The starting design is a 126-residue nanobody, modelled with its CDR2 and CDR3 loops making most of the contact. Its target is an opioid growth factor receptor (OGFr) conserved domain-containing protein from Alphaproteobacteria, possibly just one domain of it. All structures here are computed rather than measured, as is every verdict on whether a change helps, harms or preserves binding.

Target: MESWHPIRDAPYLVHTNFELPLMLEGRKPLAVFHDAYPAEWLSETLARFDPFVHSGRLVRCIIDTPFTEAEHAGFPDFQGWRRAFFSLPGEEWRIDAFLLLLKVFAKTGWNEALERMEGSLLGYEDWQNDWWIERKSKHRSSTCSII

Starting nanobody: QVQLQESGGGLVAAGGSLRLSCAASGNTFNIYTMGWYRQAPGKERELVASIRGSIRTNYADSVKGRFTISRDNAKNTVYLAMASLKPEDTAVYYCAAAVAYRTSSGEFEEGDVDYWGQGTQVTVSS

Numbering runs sequentially along each chain, without an antibody scheme. In CDR2, Ser54 hydrogen-bonds to the target's Asp35 and rests against its Phe78, Ile55 sits in a largely aromatic pocket, and Arg56 hydrogen-bonds to the target's His34. Tyr32 of CDR1 bonds to the backbone of that same histidine. CDR3 stretches from the target's Ile7 and Thr16 to helices carrying Glu118, Asn129, Trp132 and Lys136.

Each mutant makes one replacement in the baseline, the best design so far, and is compared with it.

## Ser54Arg

Replacing Ser54 with arginine is predicted to weaken binding greatly. The serine bonds to the target's Asp35 through both backbone and side chain, while the mutant cannot be placed on the target with confidence. Arginine might seem a natural partner for aspartate, but it is probably too long for this spot.

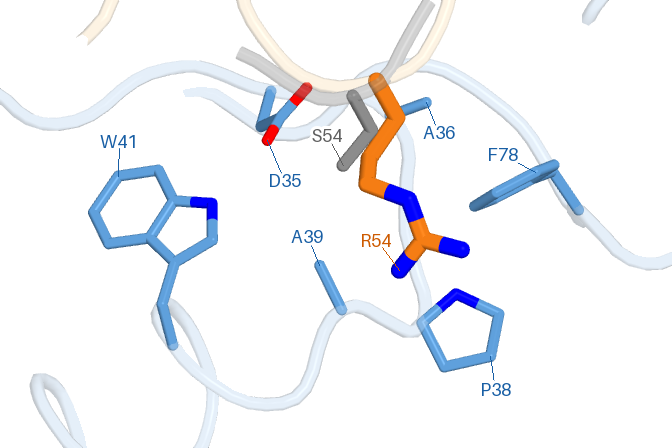
Ser54Arg near the target's Asp35 and Phe78, with the old side chain gray, the new one orange and target residues blue. Dashes in these pictures mark polar contacts in a single prediction; only those that persist from model to model count as bonds in the text.

## Glu109Asp

Glu109Asp, in CDR3, leaves predicted binding about unchanged. The glutamate only grazes the target's Trp110, and the shorter aspartate only grazes its Ile147. As the pose shifts, the binder's Thr103 gains packing on target Leu122, but its Ser105 loses hold of Trp110 and Glu118, and Arg56 stops packing on His34. These changes may roughly cancel, and the baseline stays.

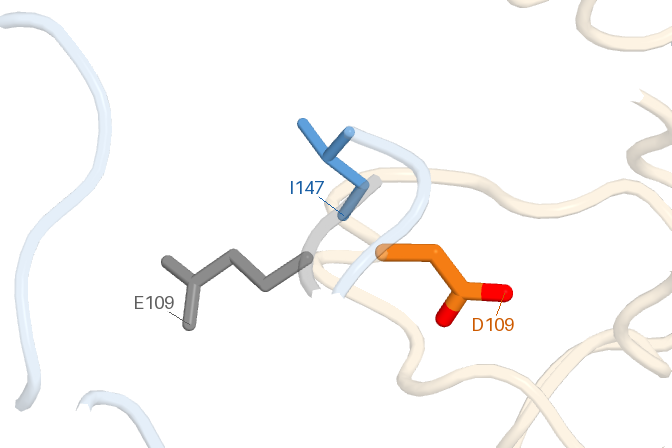
Glu109Asp beside the target's Ile147, with the old binder laid onto the new pose.

## Ile55Val

Ile55Val is predicted to be neutral. Isoleucine touches the target's Ala36, Phe67, Phe75, Phe78 and Trp81. Valine, one carbon smaller, no longer reaches Ala36 or Phe67 but keeps the rest, which appears to be enough. With nothing gained, isoleucine remains.

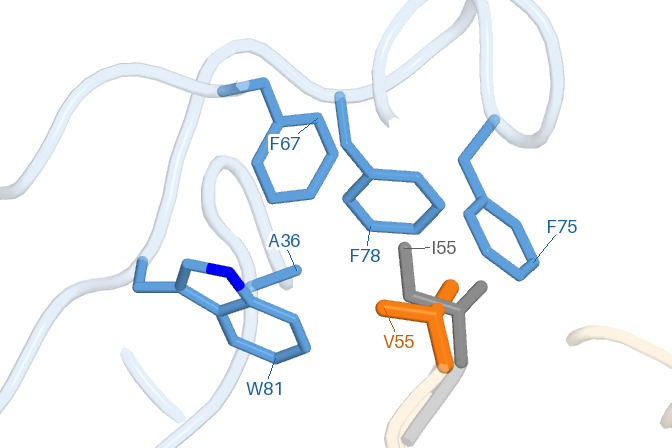
Ile55Val among the target's Ala36, Phe67, Phe75, Phe78 and Trp81.

## Ser105Gly

The Ser105Gly mutant is expected to be a stronger binder. The serine lay against the target's Trp110 and hydrogen-bonded to its Glu118, whereas glycine just brushes Phe105 and Trp110.

The pose shifts, however. The binder's Ser104 takes over the bond to Glu118, and its Glu109 settles against target Arg140, although Arg56 and Tyr101 lose their packing on His34 and Trp132 respectively. Glycine allows backbone shapes that other residues resist, and may let CDR3 seat itself better. This mutant becomes the baseline.

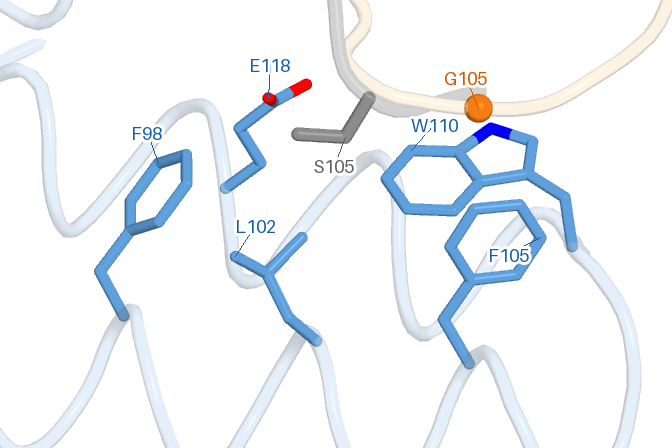
Ser105Gly with the target's Phe105, Trp110 and Glu118.

## Ile55Met

With Ile55Met, predicted binding is much weaker. Isoleucine's fit in the aromatic pocket gives way to a model with no reliable pose. Methionine is also hydrophobic, but it is longer, more flexible and unbranched, which suggests that the pocket is selective about shape.

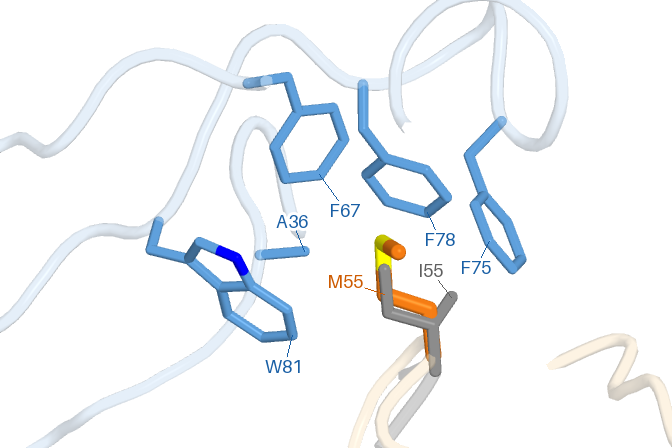
Ile55Met with the target's Phe67, Phe75, Phe78 and Trp81.

## Ser54Asn

Ser54Asn is predicted to be strongly deleterious. Asparagine could in principle donate a hydrogen bond to the target's Asp35, as serine does, yet no convincing complex emerges. Even this modest increase in size may be more than the position accepts.

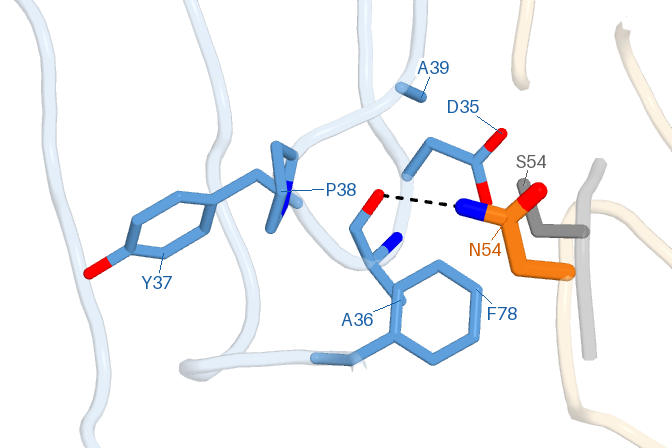
Ser54Asn near the target's Asp35, Ala36 and Phe78.

## Ser54Tyr

The Ser54Tyr mutant is predicted to bind far more weakly. Tyrosine keeps the backbone bond to the target's Asp35 and the contact with Phe78, and adds packing on Ala39 and Trp41. The pose shifts, and the binder's Thr103 finds a hydrogen bond to target Glu118. Serine's side-chain bond to Asp35 is gone, though, and the new contacts apparently cannot make up for that loss and the added bulk.

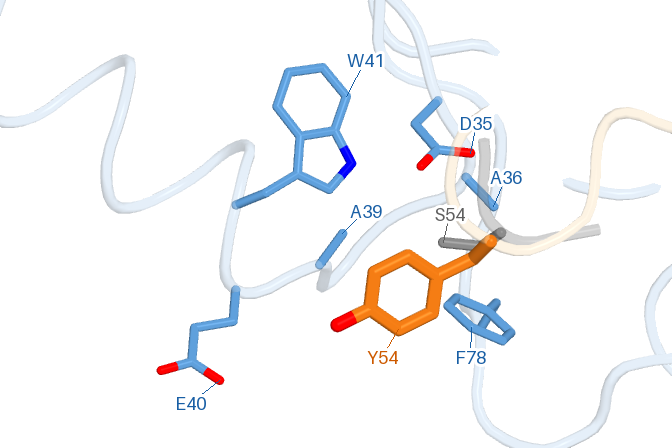
Ser54Tyr with the target's Asp35, Ala39, Trp41 and Phe78.

## Ser54Lys

Ser54Lys sharply reduces predicted binding. Lysine retains the backbone bond to the target's Asp35 and lies against Ala39 and Phe78, but forms no salt bridge to replace serine's side-chain bond. The binder's Tyr32 also loses its bond to the target's His34 backbone. A short hydroxyl seems to suit this aspartate better than an opposite charge on a long chain.

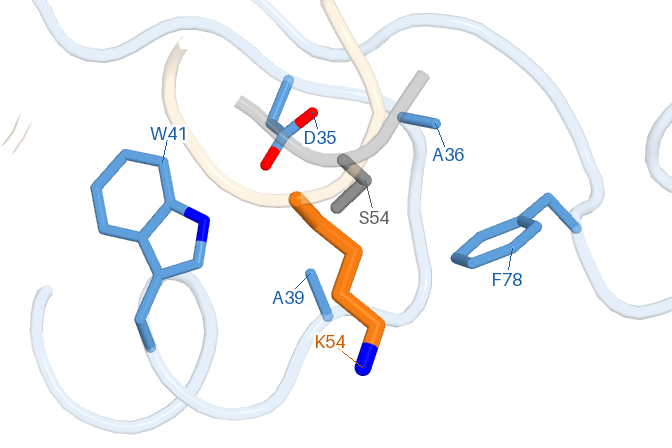
Ser54Lys with the target's Asp35, Ala39 and Phe78.

## Glu110Trp

Changing the binder's Glu110 to tryptophan is expected to give a weaker binder. The glutamate hardly touches the target's His139, and the tryptophan finds no lasting partner. In the shifted pose, the binder's Tyr101, Ser104 and Glu107 gain contacts with target Trp132, Phe33 and Arg83 respectively. Meanwhile, Ser104 loses its bonds to Glu118 and Glu109 leaves Arg140. This undoes contacts that arrived with Gly105, a plausible reason for the decline.

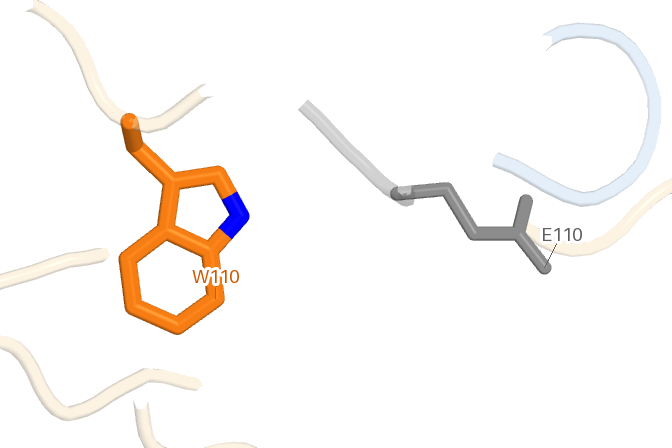
Glu110Trp, with the old binder laid onto the new pose and no target residue close enough to draw.

## Ile55Tyr

For Ile55Tyr, predicted binding is greatly reduced. A ring might look at home among the target phenylalanines and tryptophan that surround Ile55, but this mutant has no dependable pose. Together with valine and methionine, it suggests a pocket suited to compact side chains that branch close to the backbone.

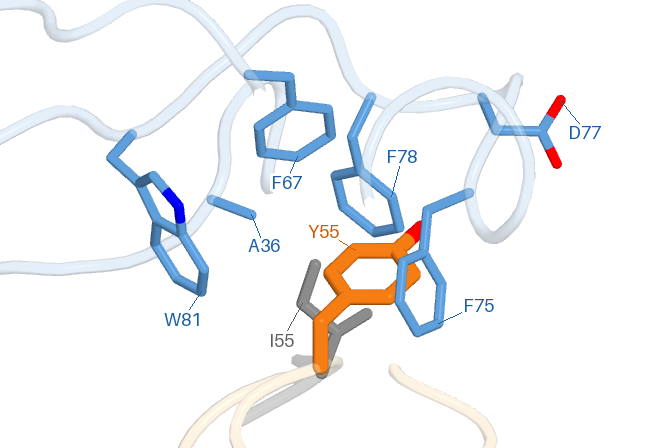
Ile55Tyr laid onto the earlier design's pose, with the target's Phe67, Phe75, Phe78 and Trp81.

## Asn30His

Asn30His, in CDR1, is predicted to be beneficial. The asparagine makes only glancing contact with the target's Asn17, and the histidine has no persistent contact at all. Elsewhere, the binder's Tyr101 gains packing on target Ile7 and Trp132. The benefit may therefore be indirect, though the contacts do not show how it arises. His30 joins Gly105 in the baseline.

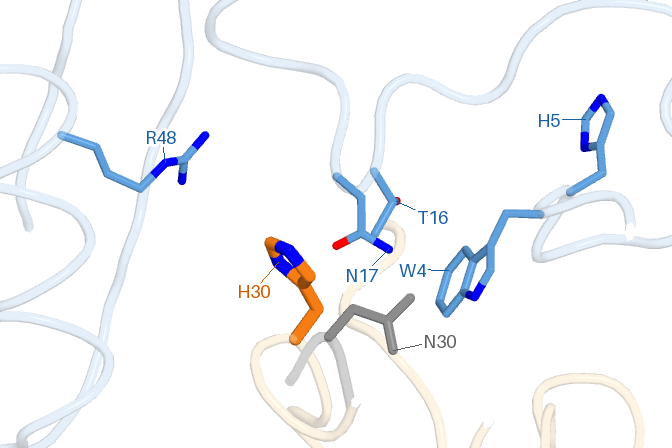
Asn30His near the target's Thr16, Asn17 and Arg48.

## Val99Leu

Val99Leu, in CDR3, makes no real difference to predicted binding. In the current baseline, valine rests on the target's Pro6 and Thr16. Leucine keeps Thr16 and trades Pro6 for Ile7, apparently an even exchange of nonpolar contact. Valine is retained.

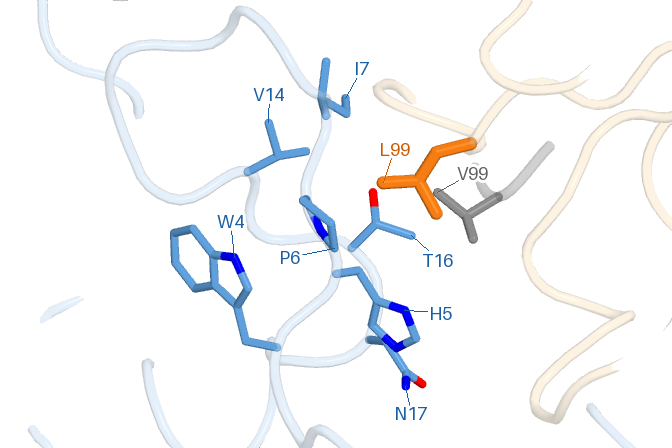
Val99Leu beside the target's Pro6, Ile7 and Thr16.

## Gly105Arg

The Gly105Arg mutant is expected to be a much weaker binder. Where glycine scarcely met the target, arginine packs on Trp110 and forms a salt bridge with Glu115, but also brings its positive charge close to Lys136. The pose shifts: the binder's Ser104 and Val99 lose their packing on target Trp110 and Pro6, while its Asp114 gains a bond to His5. Repulsion, bulk and the loss of glycine's flexibility could all contribute.

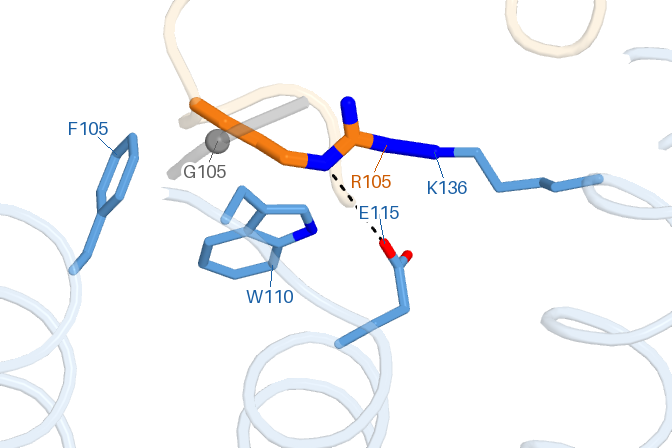
Gly105Arg with the target's Trp110, Glu115 and Lys136.

## His30Ser

Predicted binding is weaker with His30Ser. Serine makes a hydrogen bond to the target's Asn17 that histidine lacked, but the pose moves and the binder's Val99 comes off target Pro6. Leucine at 99 gave up Pro6 without harm, so that loss is an incomplete explanation. Histidine outperforms both asparagine and serine here, for reasons the contacts leave unclear.

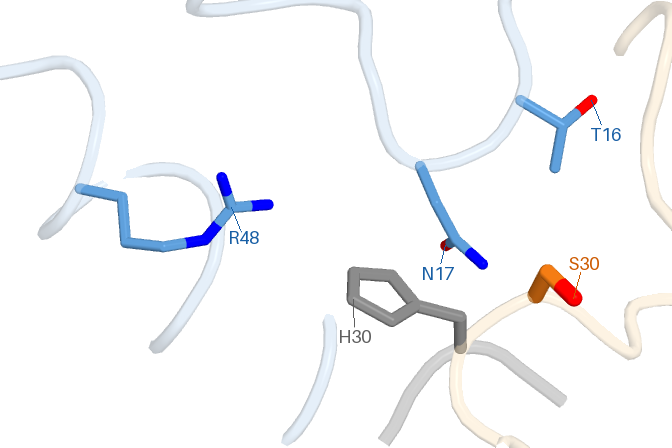
His30Ser near the target's Thr16, Asn17 and Arg48.

## Tyr32Gly

Tyr32Gly is predicted to bind more weakly. In this baseline the tyrosine no longer has a stable target contact, and glycine makes none either. Still, the pose changes: the binder's Phe29 and Tyr115 come to rest on target Asn17 and His5, while Val99 leaves Pro6. The tyrosine may help hold the binding loops in shape, and it stays.

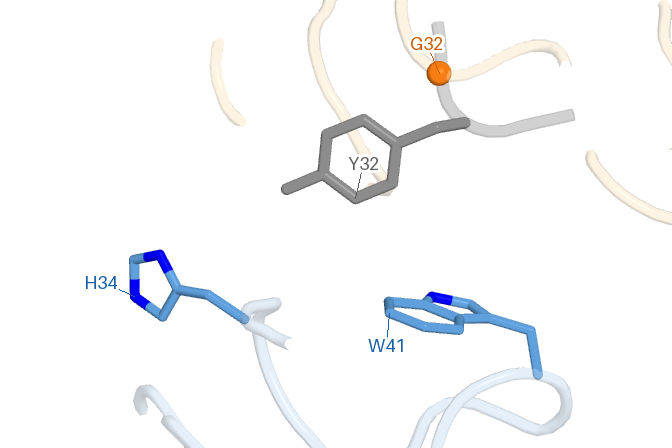
Tyr32Gly near the target's His34 and Trp41.

## What this target wants

The best design carries Asn30His and Ser105Gly. It is predicted to bind much more tightly than the starting nanobody, with moderate confidence in the modelled interface.

Final nanobody: QVQLQESGGGLVAAGGSLRLSCAASGNTFHIYTMGWYRQAPGKERELVASIRGSIRTNYADSVKGRFTISRDNAKNTVYLAMASLKPEDTAVYYCAAAVAYRTSGGEFEEGDVDYWGQGTQVTVSS

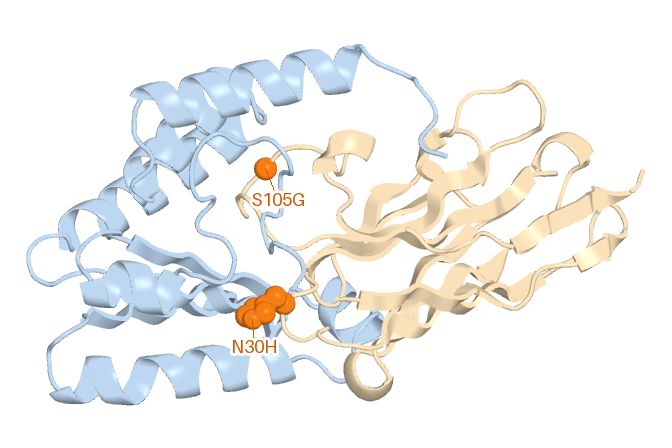
The final complex, with the target pale blue, the binder pale orange and side chains that differ from the start as orange spheres.

In CDR2, the predictions favor serine at 54, bonded to the target's Asp35, and isoleucine or valine at 55, in the pocket around Phe75, Phe78 and Trp81. Beside them, Arg56 bonds to the target's His34.

In CDR3, valine and leucine serve equally at 99, and the Ala100 backbone bonds to target Thr16. The Tyr101 ring packs on the target's Ile7, Val14 and Trp132, while Arg102 bonds to its Asn129 and Glu115 backbone, and Ser104 to its Glu118. The binder's acidic Glu109 and Asp112 meet a basic patch of Arg135, Lys136 and Arg140. Apart from Val99, these side chains were not varied once in this arrangement, so their roles are read from the model.

The predictions also favor glycine at 105, histidine at 30 and tyrosine at 32, despite their making little direct contact. They argue against larger residues at 54, methionine or tyrosine at 55, arginine at 105, tryptophan at 110, serine at 30 and glycine at 32. On this target, a new hydrogen bond or salt bridge is no guarantee of better predicted binding when the rest of the pose moves with it.